# Editing an antibody against DNA polymerase III subunit chi

The starting design was an antibody Fv directed at DNA polymerase III subunit chi from Gammaproteobacteria. All structures here were modeled, and every effect on binding is a prediction, not a measurement.

Target: MEITFYVLAADAPLSARLNTACRLVDKAWQQNRKVLVQAGGRAEAEAVDELLWSFRAESFIPHHLVGDGPTPPPPVRIGWEDSLPGDSRDILINLGAGIPAGFERFQRVIEIVAGTDAEREQARDHWREYRRLGYAVQAHELKG

Starting design: VH: QVQLVQSGAELKKPGASVKLSCKASGYTSTYYFISWVKQATGQGLEWIGEIRLSNDETYYNEKFKGRATLTADKSTSTAYMELRSLRSEDSAVYFCARDGFNYALGIWGTGTTVTVSS VL: DIQMTQSPSSLSASVGDRVTITCKASDHILKSLAWYQQKPGQAPRLLISGAKNLQTGVPSRFSGSGTGKDYTLTISSLQPEDFATYYCQQVYKRPYTFGGGTKVEIK

Antibody residues are marked HC (heavy chain) or LC (light chain) and numbered sequentially along each chain. Unmarked residues are the target's.

The Fv sat across a helix and the neighboring strands. CDR-H1 and CDR-H2 met the helix at Asp117, Arg120 and Glu121, while CDR-H3 lay against Arg124 and Trp127 and reached the strands. The light chain touched Arg131, Gly134 and Gln138. Each variant was made from the baseline, the best design so far, and compared with it.

## Tryptophan in place of LC Ser32

LC Ser32, in CDR-L1, hydrogen-bonded to Arg131. With tryptophan there, predicted binding deteriorated sharply. No reliable complex emerged, perhaps because the indole was too bulky for a serine's space.

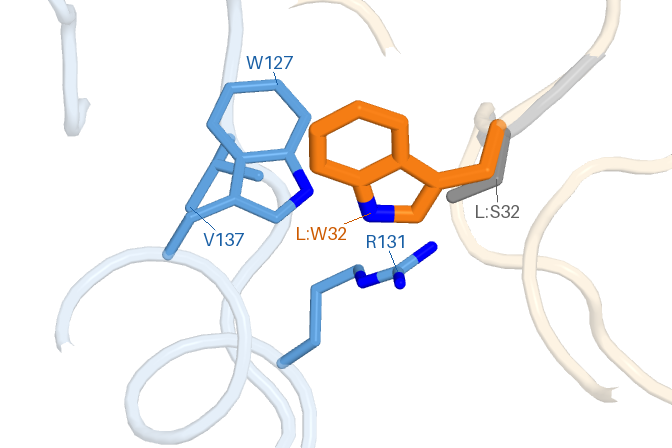
Tryptophan in place of LC Ser32, overlaid on the earlier pose near Trp127, Arg131 and Val137, with the old side chain gray, the new orange and target residues blue. These views use one predicted model apiece and draw its polar contacts as dashes; the text goes by what most predictions agree on, which may be fewer bonds.

## Leucine in place of HC Gly100

HC Gly100, in CDR-H3, made a backbone hydrogen bond to Arg124. The leucine variant was predicted to bind more strongly and became the baseline. That bond persisted, so the contacts offered no clear explanation, though replacing glycine may have stiffened the loop.

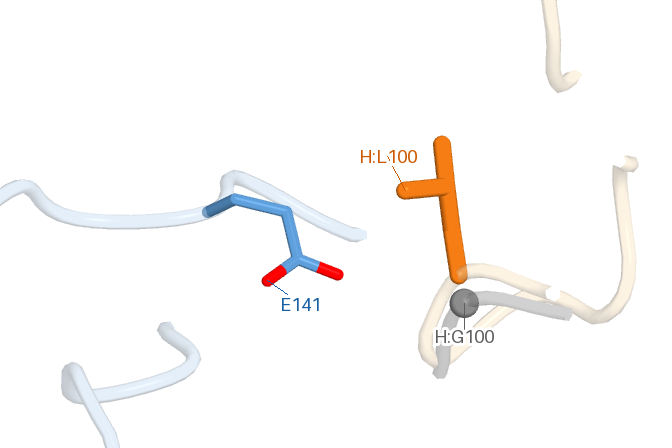
Leucine in place of HC Gly100, with Glu141.

## Tyrosine in place of HC Arg52

HC Arg52, in CDR-H2, formed a salt bridge with Glu121 but lay near the like-charged Arg124. Once tyrosine was in, expected affinity was lower. The ring met Glu121 and hydrogen-bonded to it, while HC Tyr31 lost touch with Arg120. The salt bridge was probably worth more than relief from repulsion.

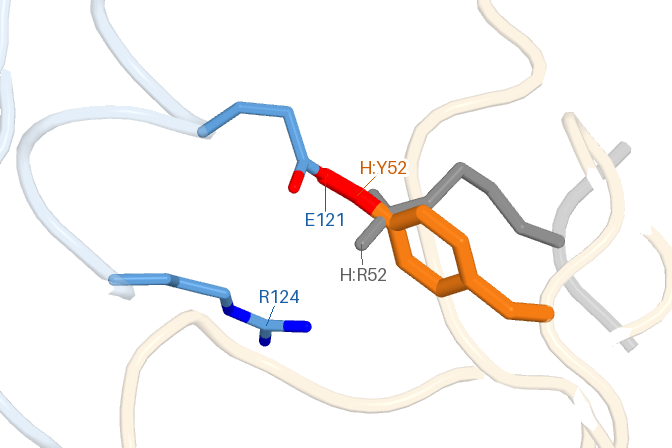
Tyrosine in place of HC Arg52, with Glu121 and Arg124.

## Tyrosine in place of HC Ser29

In this baseline, HC Ser29 of CDR-H1 only grazed Ala10 and Asp117. With tyrosine, the modeled association weakened. The new ring rested against Ala10 and hydrogen-bonded to its backbone, so added contact did not account for the result.

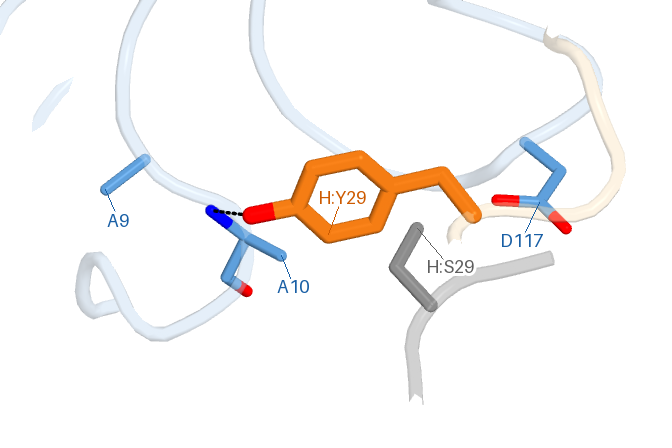
Tyrosine in place of HC Ser29, with Ala9, Ala10 and Asp117.

## Glutamate in place of HC Asp99, phenylalanine in place of HC Tyr103

Within CDR-H3, HC Asp99 formed a salt bridge with Arg124, and HC Tyr103 lay against Arg124 and Trp127 while hydrogen-bonding to Arg128. Predicted binding after both edits fell steeply. The complex could not be modeled with confidence. The longer acid, the missing hydroxyl or both could have been responsible.

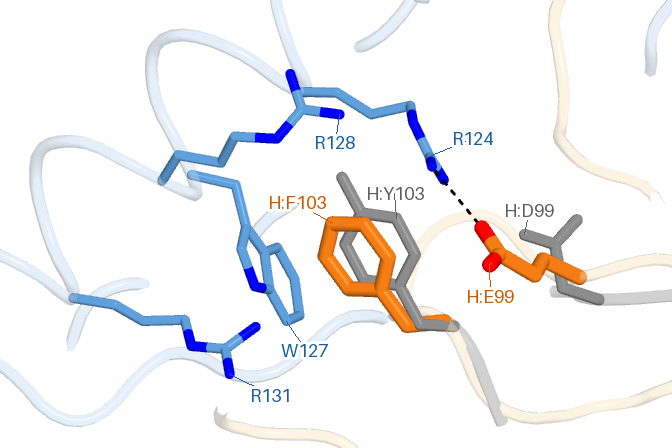
Glutamate and phenylalanine in place of HC Asp99 and HC Tyr103, with Arg124, Trp127, Arg128 and Arg131.

## Arginine in place of HC Tyr31 and LC Tyr92

HC Tyr31 rested against Asp117 and Arg120, and LC Tyr92, in CDR-L3, against Arg131. This variant was predicted to bind far less strongly than the baseline. HC Arg31 approached Arg120 and LC Arg92 approached Arg131. Charge repulsion likely outweighed a new backbone hydrogen bond to Arg131, though neither edit was tested alone.

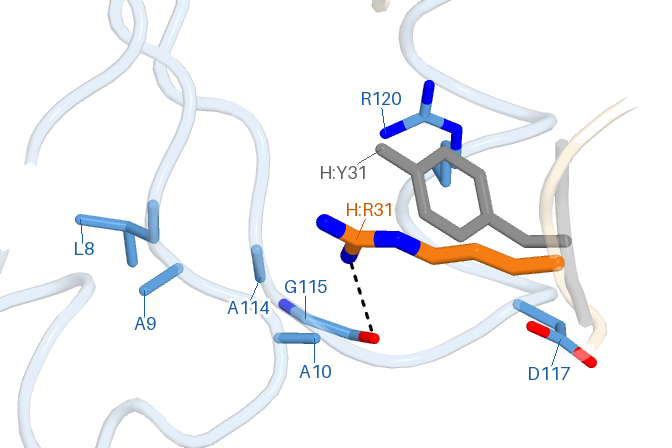
Arginine in place of HC Tyr31, with Ala10, Asp117 and Arg120.

## Tyrosine in place of HC Phe101

HC Phe101, in CDR-H3, nestled among Phe5, Val7, Val113, Ala123, Arg124 and Trp127, its backbone hydrogen-bonding to Arg124 and Glu141. Once it became tyrosine, expected affinity was much lower. No dependable pose was found, suggesting that this largely nonpolar pocket could not accommodate a hydroxyl.

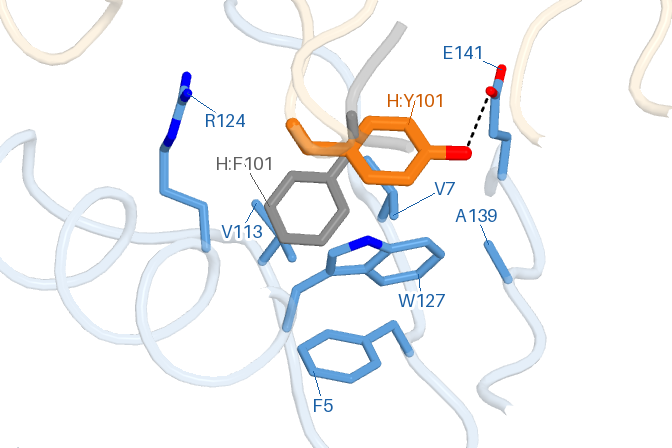
Tyrosine in place of HC Phe101, with Phe5, Val7, Val113 and Trp127.

## Asparagine in place of LC Tyr92

LC Tyr92 leaned on Arg131. With asparagine, the modeled association seemed to hold, and the baseline was kept. The new residue hydrogen-bonded to Arg131. Elsewhere, HC Tyr32 gained a hydrogen bond to Arg120 and HC Arg52 lost its salt bridge, changes that may have offset each other.

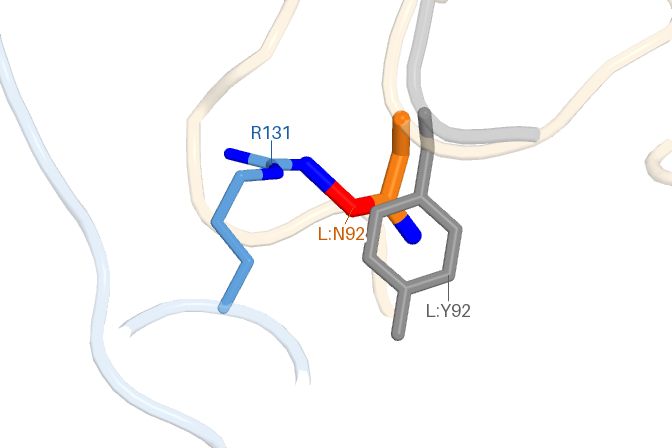
Asparagine in place of LC Tyr92, with Arg131.

## Glutamine in place of LC Tyr92

The same tyrosine beside Arg131 was next changed to a longer amide. Predicted binding remained comparable, and the baseline again stood. Glutamine also hydrogen-bonded to Arg131, so a neutral polar contact apparently served about as well as the ring.

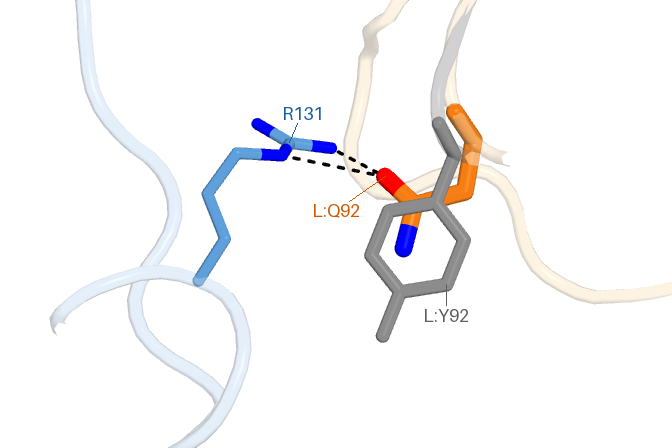
Glutamine in place of LC Tyr92, with Arg131.

## Serine in place of HC Asn102, phenylalanine in place of HC Tyr103

HC Asn102 touched Trp127, and HC Tyr103 supplied the hydrogen bond to Arg128. The double variant was computed to bind far more weakly. Both new residues still met Trp127, and HC Tyr32 gained a hydrogen bond to Arg120, but the bond to Arg128 was gone. That loss was a plausible cause, although this pair alone could not establish it.

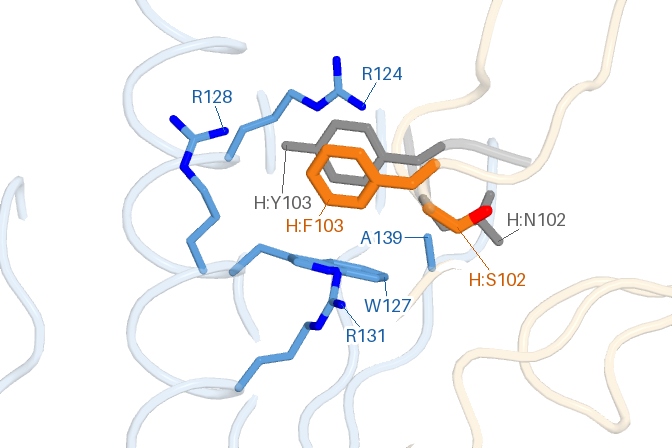
Serine and phenylalanine in place of HC Asn102 and HC Tyr103, with Arg124, Trp127 and Arg128.

## Isoleucine in place of HC Phe101

HC Phe101 occupied the pocket between helix and strands. With isoleucine in the sequence, expected affinity dropped greatly. The binder had no convincing placement, probably because a shorter, branched side chain could not fill the space of a flat ring.

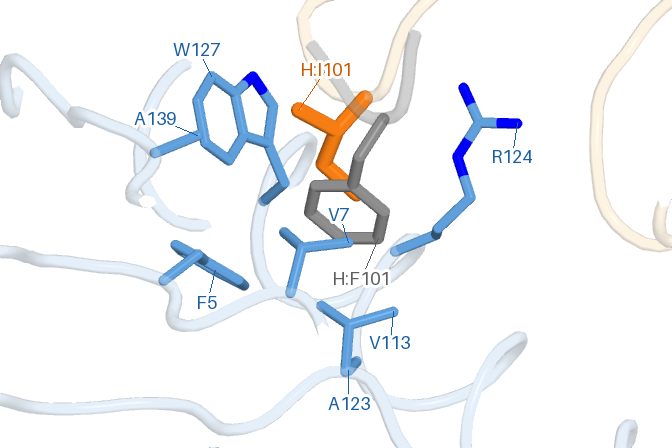
Isoleucine in place of HC Phe101, with Phe5, Val7, Val113 and Trp127.

## Glutamine in place of HC Ser29, proline in place of HC Leu100

HC Ser29 brushed Ala10 and Asp117, and HC Leu100 held the backbone bond to Arg124. With both edits, the modeled association deteriorated severely. The pose became uncertain. Proline restricts the backbone and may have distorted CDR-H3, but glutamine could also have contributed.

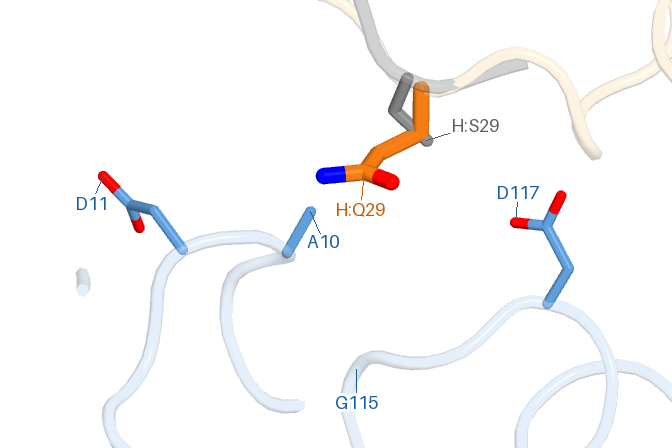
Glutamine in place of HC Ser29, overlaid on the earlier pose near Ala10, Asp11 and Asp117.

## Serine in place of HC Asn102

The residue touching Trp127 was now edited alone. Predicted binding improved, and the variant became the baseline, keeping HC Leu100. Serine maintained the same contact, leaving the gain unexplained, though a smaller side chain may have fitted more easily. This result pointed to HC Phe103 as the liability in its earlier pairing with serine.

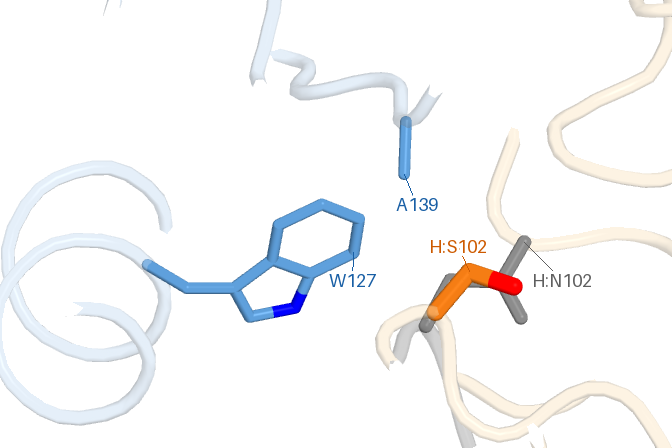
Serine in place of HC Asn102, with Trp127 and Ala139.

## Leucine in place of HC Phe101

HC Phe101 still reached Val113 and bonded through its backbone to Glu141. The leucine variant was predicted to bind much less strongly. Leucine stayed in the pocket but lost both interactions, and HC Leu100 lost contact with Glu141. Hydrophobicity without the ring's shape seemed insufficient.

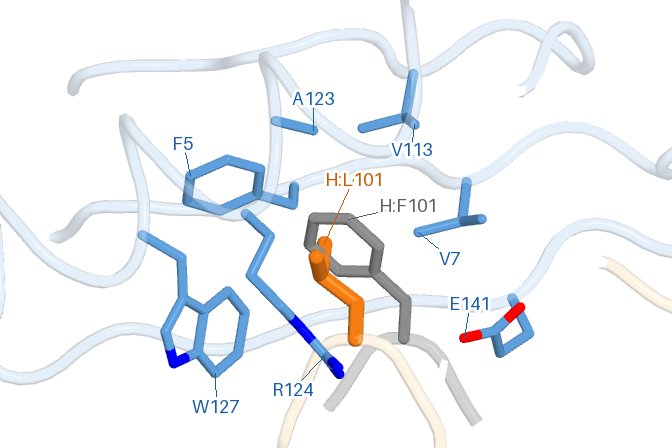
Leucine in place of HC Phe101, with Phe5, Val7, Val113 and Glu141.

## Tryptophan in place of HC Phe101, serine in place of LC Lys93

HC Phe101 filled its pocket, whereas LC Lys93, in CDR-L3, only skimmed Arg131. Once both edits were in, expected affinity was far lower. Tryptophan kept the pocket contacts and extended to Arg120, Ala139 and Glu141, while HC Tyr32 parted from Arg124. Serine remained peripheral. Crowding by the indole was possible, but the edits were not separated.

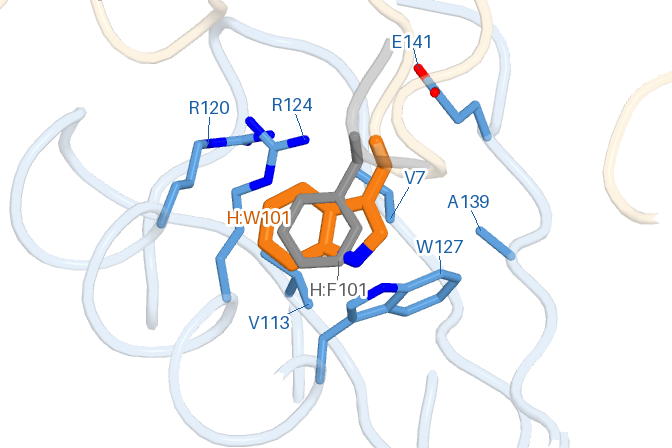
Tryptophan in place of HC Phe101, with Val7, Val113, Arg120, Ala139 and Glu141.

## Tryptophan in place of HC Tyr31, glutamate in place of LC Lys31

HC Tyr31 now spanned Asp117, Arg120, Glu121 and Arg124 and hydrogen-bonded to Glu121. LC Lys31, in CDR-L1, touched Ala136. With both edits, the modeled association improved, and the pair entered the baseline.

Both positions kept their contacts. LC Gly50 gained a backbone hydrogen bond to Gln138, which LC Lys52 also met, while HC Tyr32 left Arg124. A broader ring may have covered the helix better, and an acid may have suited this arginine-rich face, but neither edit could be credited alone.

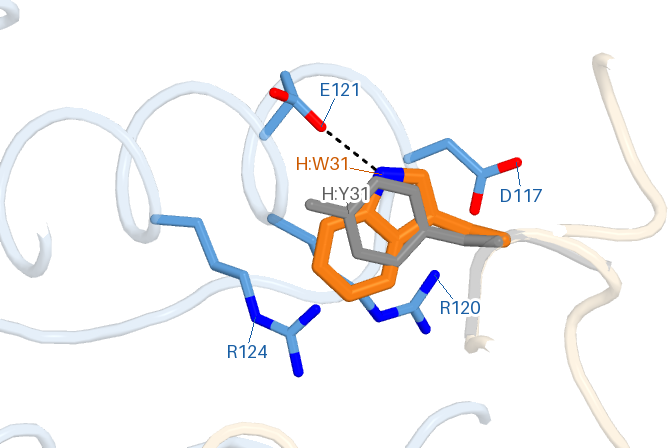
Tryptophan in place of HC Tyr31, with Asp117, Arg120, Glu121 and Arg124.

## Glycine in place of HC Phe33

HC Phe33, in CDR-H1, made only slight contact with Arg124. Predicted binding after the edit deteriorated greatly. Glycine made no consistent target contact, HC Ser29 lost a hydrogen bond to Arg120, and HC Trp31 disengaged from Glu121. The ring had probably supported the loop's shape.

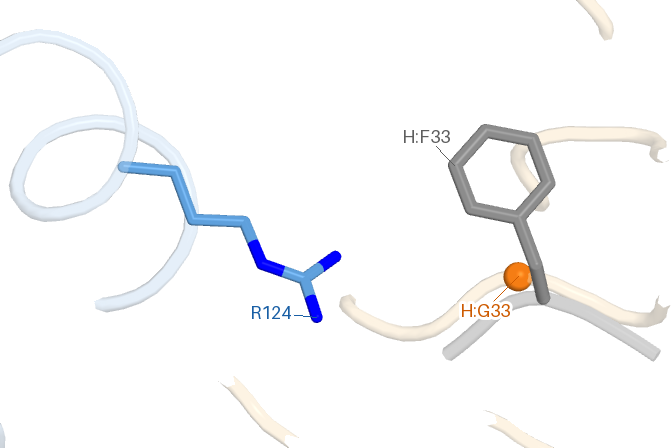
Glycine in place of HC Phe33, with Arg124.

## The resulting design

The best design carried HC Trp31, HC Leu100, HC Ser102 and LC Glu31. It was predicted to bind far better than the start, with a confidently modeled interface.

Final design: VH: QVQLVQSGAELKKPGASVKLSCKASGYTSTWYFISWVKQATGQGLEWIGEIRLSNDETYYNEKFKGRATLTADKSTSTAYMELRSLRSEDSAVYFCARDLFSYALGIWGTGTTVTVSS VL: DIQMTQSPSSLSASVGDRVTITCKASDHILESLAWYQQKPGQAPRLLISGAKNLQTGVPSRFSGSGTGKDYTLTISSLQPEDFATYYCQQVYKRPYTFGGGTKVEIK

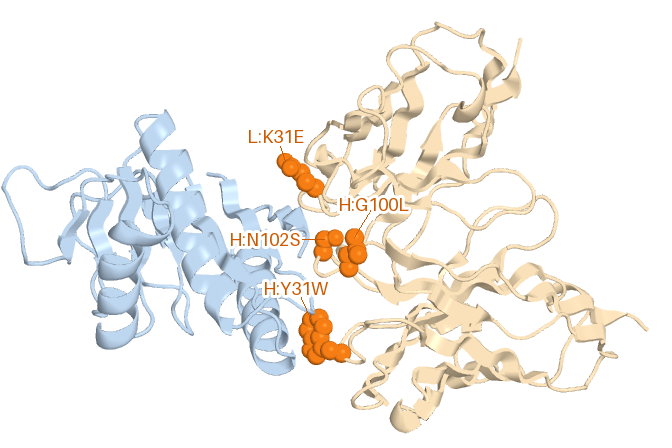
The final complex, with the target pale blue, the binder pale orange and side chains differing from the start as orange spheres.

## What this target wants

The predictions favored a CDR-H3 anchored by phenylalanine at HC 101, in the nonpolar pocket lined by Phe5, Val7, Val113 and Trp127. Around it, they favored leucine over glycine at HC 100, a small serine at HC 102, and tyrosine at HC 103 with its hydroxyl available to Arg128.

Along the helix, the best model paired HC Asp99 with Arg124 and HC Arg52 with Glu121, and laid a broad aromatic at HC 31. Tryptophan there was favored together with glutamate at LC 31. LC 92 accepted tyrosine or a neutral amide beside Arg131.

The predictions argued against replacing HC Phe101, adding bulk at LC 32 or HC 29, and stripping away the supporting ring of HC Phe33. Paired edits also suggested avoiding proline at HC 100 and new positive charges facing Arg120 and Arg131.